# Substitutions in a nanobody directed at a UPF0201 protein

The surface covered by the nanobody in this study combined helices and loops of UPF0201 protein ENI50_01985 from Euryarchaeota, whose sequence here may represent a single domain. All structures and outcomes were computed, and none was measured in an experiment.

Target sequence: MFSMRVKTRVYPTESEEKVKRALKNIFDIEFKMENDYIIGESEKIENLDILKEKLKNQAIRDSARSIFLKNLVEKKLKFNLNKQAAFVGVVNFLEESKLGVIEVEIESDNVMKIVDLIAPSTLQNEHF

Starting nanobody: QVQLQESGGGLVQAGGSLKLSCTASGLTFSFYTMGWFRQIARKKREFVASIGVIDGKINYLDSVKGRFIISRDDAKNTLYLQMNSLKPEDTAVYYCAAGGVLKPGSGVEDYDYWGQGTQVTVSS

Folding the sequences together gives this model.
């Protein structure tokens, strides 16, 4: 079983349309406004494909993997992304900000497989 | 911790030029709309210029358009304001500001990080 939840708060003067675009730049799923939050949910593992490709193309897979391993608790993986970076199409991990963050929660029966999928270790591929 | 630091202010004669700089630490300019504001004593901060991220859209206060040029060097985390044909009414404290790219960037409320300001004085 796989489930993913992505949410962020829309702060005063922020454009709802721009916040949705920031989220869709990283997660190509449907997003809906609920109170002051924009929330998207998916049970499809392929909706991690953009994140996976950006971690590879930005050359931050090992850094991301370290963050993911530190944020594993049982069947859940939680991490936060920079909202401003996401709008310009960049994955940037950010614990907190007065401008808010994109909160990502992944739950899986084998969450370590998810980490290996999106942020595989590059060190093993360098040895014989 | 985010810090913005202006420099380049000073005293100049009417018709002269100054170039302001703003450097940042703890913040990557390429994720933010950057702007310049000014404040004349006992008045509210006034928008002067802004420069966006995605489209590089530049906006100016009508009274400075054609005289002031905003620019940014994201590799150096530096924002500039070239001020030409200065007038006594341009005398103010000038502030560098950074705002989330998800906001319009046209008013004070759209900017979340501010410098301490640099004085520009234009004598007659």
């Amino acid at each position: 079983m796989f489930s993913m939840r992505v949410k962020t708060r829309v702060y005063p003067t922020e454009s709802e349309e721009k916040v949705k675009r920031a989220l869709k730049n990283i997660f190509d799923i449907e997003f809906k406004m609920e109170n002051d939050y924009i929330i998207g949910e998916s049970e499809k593992i392929e909706n991690l494909d953009i994140l996976k490709e950006k971690l590879k193309n930005q050359a931050i897979r090992d850094s991301a993997r370290s963050i993911f391993l530190k944020n594993l608790v049982e069947k859940k993986l939680k991490f936060n992304l920079n909202k401003q970076a996401a709008f310009v199409g960049v994955v940037n991990f950010l614990e907190e900000s007065k401008l808010g963050v994109i909160e990502v929660e992944i739950e899986s029966d084998n969450v370590m497989k998810i980490v290996d999928l999106i942020a595989p270790s590059t060190l093993q591929n360098e040895h014989f | 911790q985010v810090q913005l630091q202006e420099s380049g202010g000073g005293l100049v004669q009417a018709g002269g030029s100054l170039k302001l700089s703003c450097t940042a630490s703890g913040l990557t300019f390429s994720f933010y709309t950057m702007g310049w504001f000014r404040q004349i004593a006992r008045k509210k901060r006034e928008f002067v210029a802004s420069i966006g991220v995605i489209d590089g859209k530049i906006n100016y206060l009508d009274s400075v358009k054609g005289r002031f040029i905003i620019s940014r060097d994201d590799a150096k985390n530096t924002l500039y304001l070239q001020m030409n044909s200065l007038k006594p009414e341009d005398t103010a404290v000038y502030y560098c500001a950074a705002g989330g790219v998800l906001k319009p960037g046209s008013g004070v409320e759209d900017y979340d990080y501010w410098g301490q300001g640099t004085q520009v004085t234009v004598s007659s």

Residues were numbered sequentially along each chain, without an antibody numbering scheme. In the starting model, the binder's CDR1 and CDR2 loops lay against a largely nonpolar patch that included target Ala85, Phe87, Val88 and Val90. CDR3 covered the target's Thr13–Ser15 loop, reached helical residues such as Lys18, Val19 and Lys83, and also met the loop carrying Lys98 and Leu99.

A script chose the substitutions. Each trial was built on and compared with the baseline, meaning the best design up to that point.

## 1. Phe31Leu

Phe31Leu, in CDR1, was predicted to weaken binding greatly. Binder Phe31 had rested against target Gln84, Ala85, Val88, Val90 and Asn92, whereas the leucine variant could not be placed reliably on the target. Leucine is also hydrophobic, so the loss suggested a need for the size or flat shape of the ring. The baseline was retained.

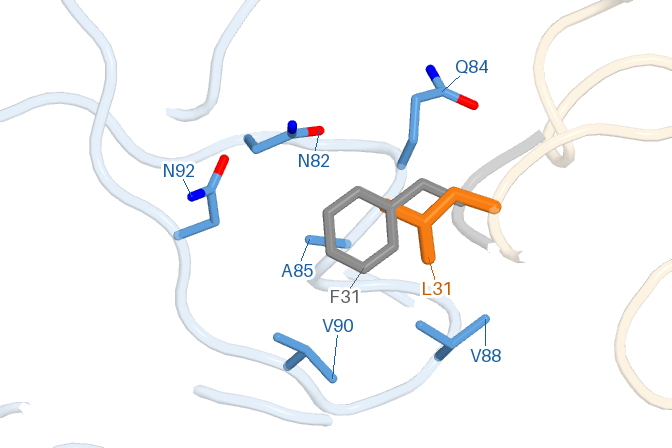
Phe31Leu beside target Gln84, Ala85, Val88, Val90 and Asn92, with the old side chain in gray, the new one in orange and target residues in blue. In every panel, a dashed line is a polar contact in that particular model; the text counts only contacts that most of the models share.

## 2. Phe31Asp and Lys103Gln

With Phe31Asp in CDR1 and Lys103Gln in CDR3, computed binding went down sharply, and no dependable binding mode emerged. Aspartate brought a charge to the position facing target Val88 and Val90, while glutamine removed a positive charge that had lain against target Thr13 and the acidic Glu14. Either could have been costly, and neither was carried forward.

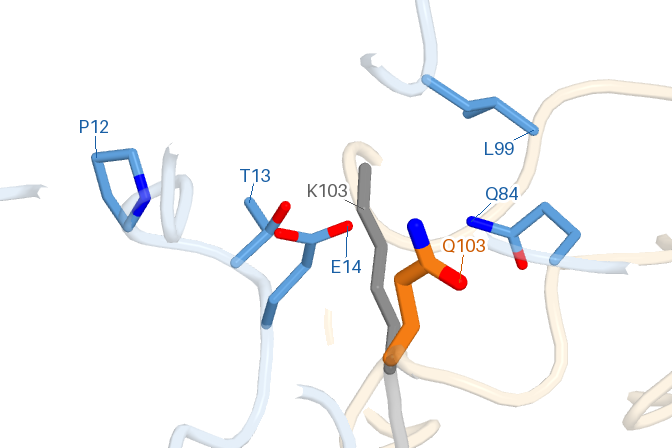
Lys103Gln near target Pro12, Thr13 and Glu14.

## 3. Tyr113Glu

The predicted effect of Tyr113Glu, at the end of CDR3, was strongly negative, and the baseline stood. The tyrosine had lain against target Lys98. Glutamate might in principle pair with that lysine, but the variant's position on the target was uncertain. The aromatic surface was probably more useful here than an opposite charge.

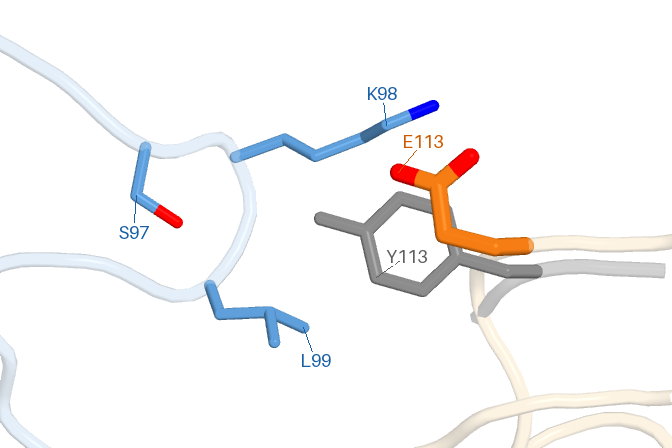
Tyr113Glu beside target Ser97, Lys98 and Leu99.

## 4. Asp112Ala

Asp112Ala, in CDR3, greatly improved predicted binding and became the baseline. The aspartate had touched target Leu99, and alanine packed against both Lys98 and Leu99. Binder Tyr113 gained hydrogen bonds to target Ser97 and the Lys98 backbone, and binder Tyr32 gained one to target Asn82, although the backbone of binder Val101 lost its bond to target Lys18. Removing a carboxylate from beside a leucine plausibly let this edge of the interface settle more favorably.

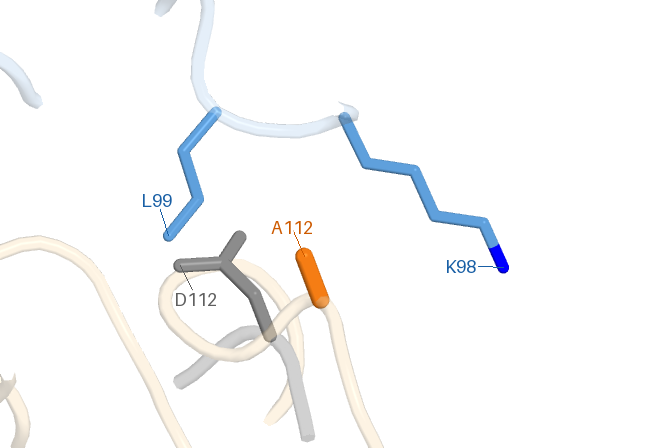
Asp112Ala beside target Lys98 and Leu99.

## 5. Pro104Arg

The modelled interaction became weaker with Pro104Arg, in CDR3, which was not retained. Proline had touched only target Thr13. Arginine spread across Thr13, Glu14 and Ser15 and hydrogen-bonded to the target backbone at Pro12, Thr13 and Glu14, while binder Lys103 replaced Asp110 as a hydrogen-bond partner of Thr13. These richer contacts did not explain the decline, which may have reflected the loss of proline's rigidity.

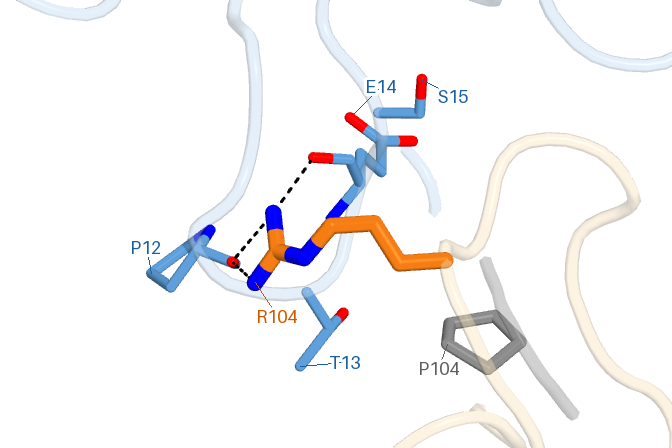
Pro104Arg beside target Pro12, Thr13, Glu14 and Ser15.

## 6. Phe31Met

Phe31Met, in CDR1, reduced predicted binding by a wide margin and was discarded. Methionine kept the contact with target Ala85 but lost Gln84, Val88, Val90 and Asn92, and neighboring binder Tyr32 lost its hydrogen bond to target Asn82. Like leucine, this nonpolar side chain appeared unable to stand in for a broad aromatic ring.

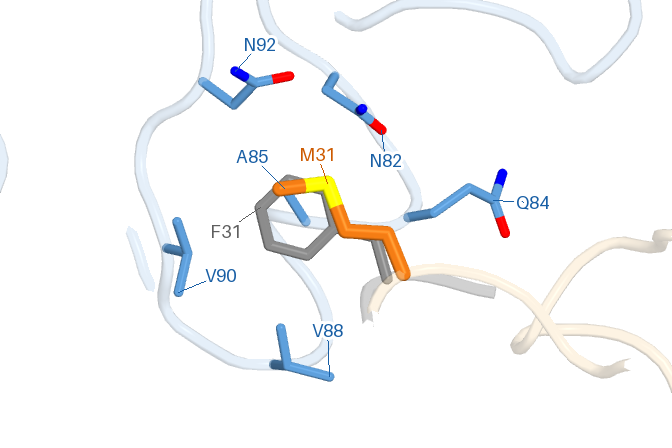
Phe31Met beside target Gln84, Ala85, Val88, Val90 and Asn92.

## 7. Ser30Arg and Leu102Phe

Ser30Arg in CDR1 and Leu102Phe in CDR3 were together predicted to strengthen binding, and both entered the baseline. Serine had made no consistent contact, and arginine only grazed target Val88 and Val90. Phenylalanine preserved leucine's packing against target Glu14, Lys18, Val19, Lys83 and Phe87 and its backbone hydrogen bond with Ser15, while extending to Ala22 and Gln84. Fuller occupation of this pocket was a plausible explanation, but neither substitution was tested alone.

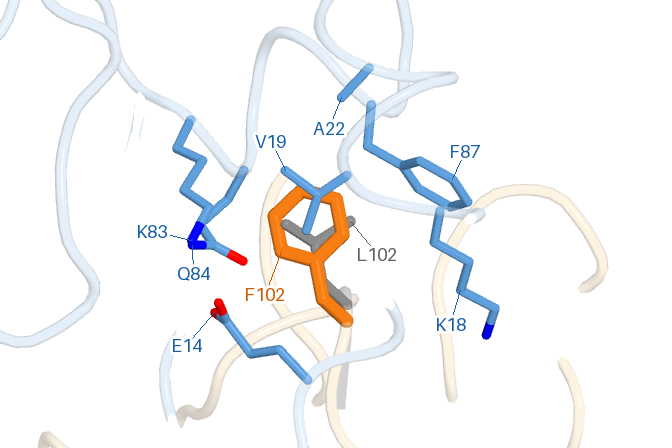
Leu102Phe among target Glu14, Lys18, Val19, Ala22, Lys83, Gln84 and Phe87.

## 8. Val53Phe

Computed binding went down with Val53Phe, in CDR2, so valine stayed. In the baseline it packed against target Phe87 and Val88, whereas the larger phenylalanine touched only Val88. This part of the nonpolar patch seemed better suited to a compact side chain.

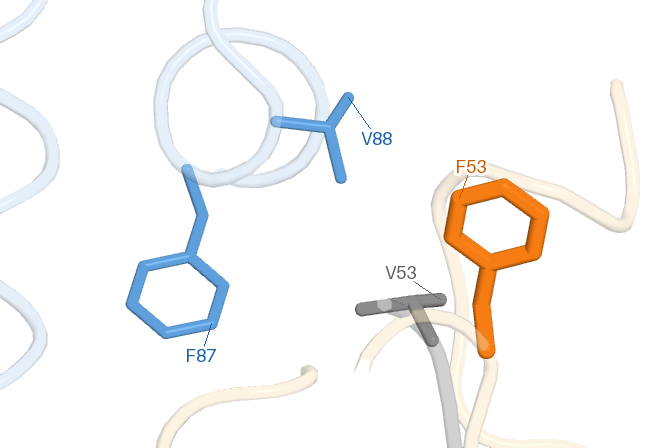
Val53Phe beside target Phe87 and Val88.

## 9. Tyr32Phe

Tyr32Phe, in CDR1, had a negative predicted effect and was not adopted. Tyrosine had hydrogen-bonded to target Asn82 and packed against Gln84 and Leu99. Phenylalanine retained only the Leu99 contact, and binder Tyr113 also lost its bond to target Ser97. Since the two side chains differ only by a hydroxyl, that group probably helped anchor the ring.

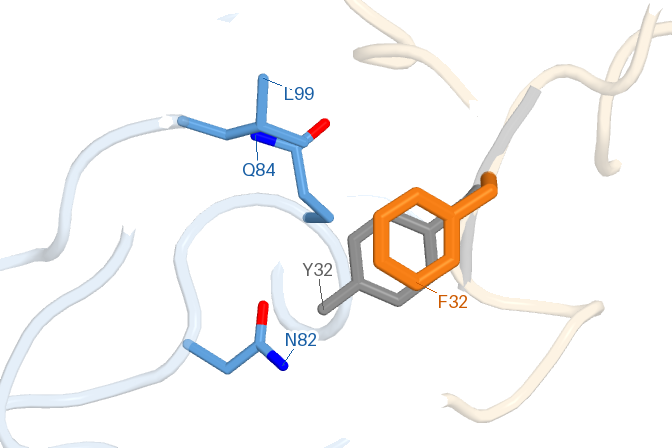
Tyr32Phe beside target Asn82, Gln84 and Leu99.

## 10. Gly99Met and Phe102Glu

Combining Gly99Met and Phe102Glu, both in CDR3, made the modelled interaction far weaker and left no trustworthy arrangement of the complex. The glycine had only brushed target Leu99, and methionine may have crowded the loop. Glutamate replaced a ring that had sat among target Val19, Ala22 and Phe87 with a charge, close to the acidic Glu14. The two effects could not be separated, and the baseline was kept.

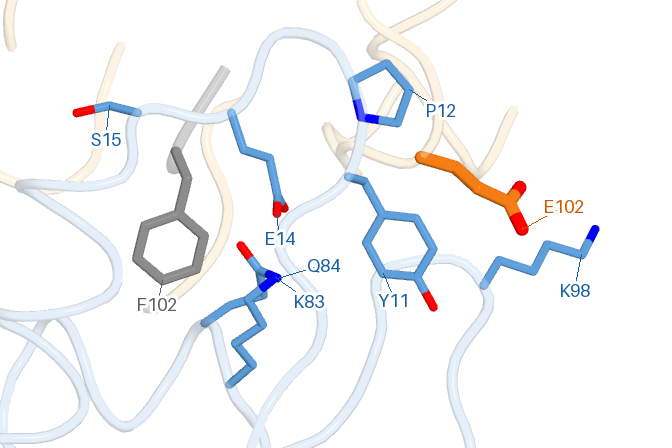
Phe102Glu, with the variant overlaid on the earlier design's pose, near target Glu14, Ser15, Lys83 and Gln84.

## 11. Tyr32Arg and Ile54Tyr

Predicted binding was severely reduced by Tyr32Arg in CDR1 together with Ile54Tyr in CDR2, and both were dropped. The variant could not be positioned with confidence. Arginine replaced the tyrosine that had linked target Asn82, Gln84 and Leu99, while the new tyrosine added bulk where isoleucine had met target Phe87 and Val88. Either change might have spoiled the fit.

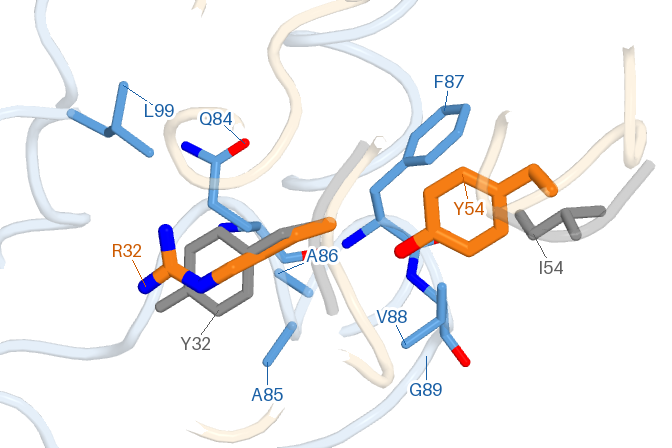
Ile54Tyr and Tyr32Arg, with the variant overlaid on the earlier design's pose, near target Gln84, Phe87, Val88 and Leu99.

## 12. Gly100Ser

Computed binding went up with Gly100Ser, in CDR3, which joined the baseline. Glycine had made only glancing contact with target Gln84 and Leu99, whereas serine formed a hydrogen bond to Glu14. Binder Pro104 lost its packing against target Thr13, and binder Asp110 lost its hydrogen bond to the same residue. A small donor facing the Glu14 carboxylate apparently outweighed those losses.

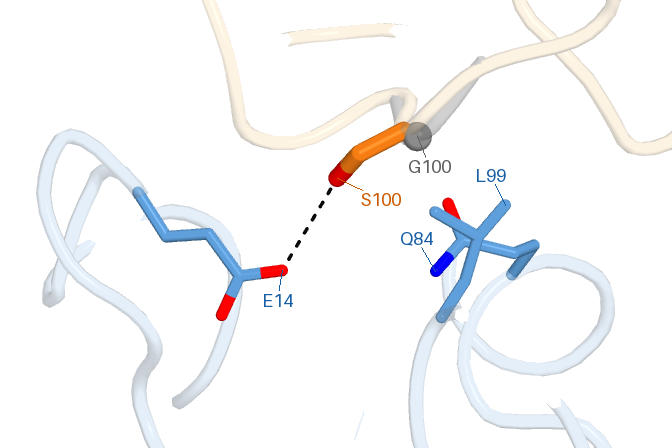
Gly100Ser among target Glu14, Gln84 and Leu99.

## 13. Phe31Met and Ala112Thr

Phe31Met in CDR1 and Ala112Thr in CDR3 had a large negative predicted effect, leaving the baseline in place. Methionine reached only target Ala85 and Val90, while threonine kept alanine's contacts with Lys98 and Leu99. Binder Val53 lost contact with target Phe87 and Val88, and binder Tyr113 lost its bond to Ser97, although the bond from binder Asp110 to Thr13 returned. Trial 6 suggested that methionine could account for the decline, so the effect of threonine remained unresolved.

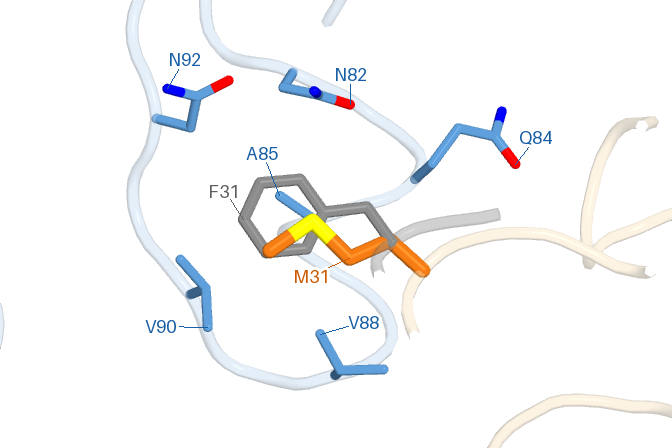
Phe31Met beside target Gln84, Ala85, Val88, Val90 and Asn92.

## 14. Ser100Asn

Predicted binding was essentially unchanged by Ser100Asn, in CDR3, and serine was kept. Asparagine preserved the hydrogen bond to target Glu14 and added packing against Glu14 and Leu99, but binder Tyr113 lost its bond to the backbone of target Lys98. The gains and the loss may have cancelled, with either polar side chain able to engage Glu14.

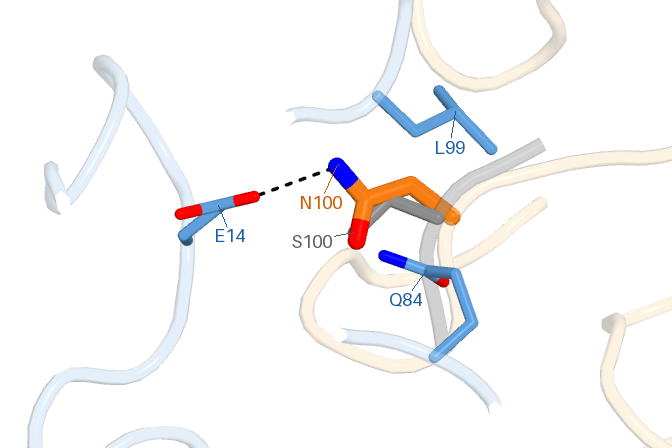
Ser100Asn among target Glu14, Gln84 and Leu99.

## 15. Ile54Pro and Gly99Asn

Ile54Pro in CDR2 and Gly99Asn in CDR3 were jointly predicted to weaken binding and were not carried forward. Proline kept isoleucine's contact with target Phe87 but lost Val88, and binder Val53 lost Phe87. Asparagine, like the glycine before it, scarcely reached target Leu99. Binder Ser100 gained a hydrogen bond to target Gln84 and packing against Leu99, and binder Asp110 bonded to Thr13 again. Poorer CDR2 packing may have outweighed these additions, though neither substitution was isolated.

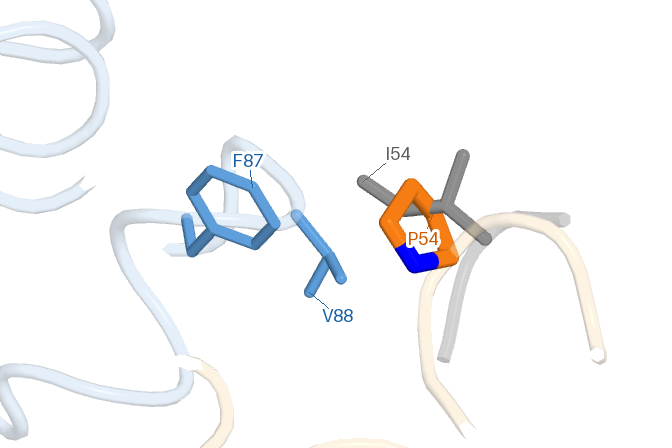
Ile54Pro beside target Phe87 and Val88.

## 16. Tyr32Leu

With Tyr32Leu, in CDR1, the modelled interaction grew weaker, and tyrosine was retained. Leucine touched target Gln84 but lost the Asn82 hydrogen bond and the Leu99 contact. Binder Ala112 also lost target Leu99, and binder Tyr113 lost its bond to Ser97. Hydrogen bonds gained from binder Ser100 to Gln84 and from Asp110 to Thr13 did not appear to compensate. Together with trial 9, this suggested that Tyr32 also supported the adjacent CDR3 contacts.

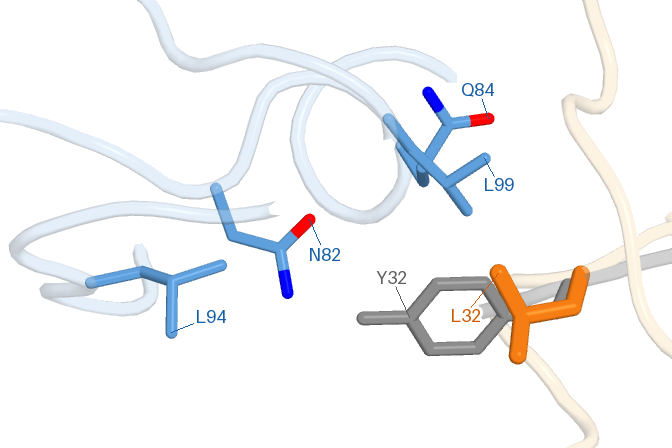
Tyr32Leu beside target Asn82, Gln84 and Leu99.

## The best design and the target's preferences

The best design came from trial 12 and carried Ser30Arg, Gly100Ser, Leu102Phe and Asp112Ala. Its predicted binding was far stronger than that of the starting nanobody, and its interface was modelled with confidence.

Final nanobody: QVQLQESGGGLVQAGGSLKLSCTASGLTFRFYTMGWFRQIARKKREFVASIGVIDGKINYLDSVKGRFIISRDDAKNTLYLQMNSLKPEDTAVYYCAAGSVFKPGSGVEDYAYWGQGTQVTVSS

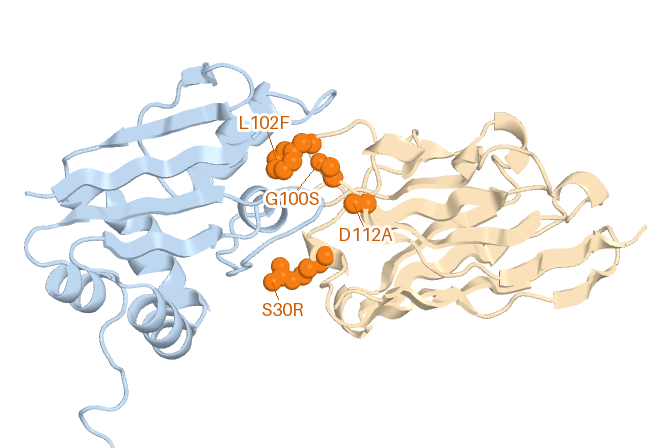
The whole final complex, with the target in pale blue, the binder in pale orange and side chains that differ from the start as orange spheres.

On the target's nonpolar patch, the predictions favored an aromatic ring at binder position 31, over Ala85, Val88 and Val90, and branched aliphatic residues at 53 and 54, against Phe87 and Val88. At binder position 32 they favored tyrosine, whose hydroxyl reached target Asn82.

In CDR3, they favored a small polar residue at 100, either serine or asparagine, to bond with target Glu14. Binder Val101 packed against target Gln84 and Phe87, and Lys103 against Glu14, but neither was varied alone. A large hydrophobic residue at 102 suited the pocket lined by target Val19, Ala22 and Phe87, although phenylalanine's predicted gain was shared with Arg30. Along the target's Ser97–Leu99 loop, the preferred pair was a small, uncharged alanine at 112 and tyrosine at 113.

The predictions argued against leucine or methionine at 31, loss of the hydroxyl at 32, phenylalanine at 53, arginine in place of Pro104, and acidic residues at 112 or 113. Acids at 31 and 102 also fared badly, though only in paired substitutions. Extra hydrogen bonds to the target's Thr13 did not track stronger predicted binding, which appeared to depend more on well-fitted packing supported by polar contacts at Glu14, Asn82 and Ser97.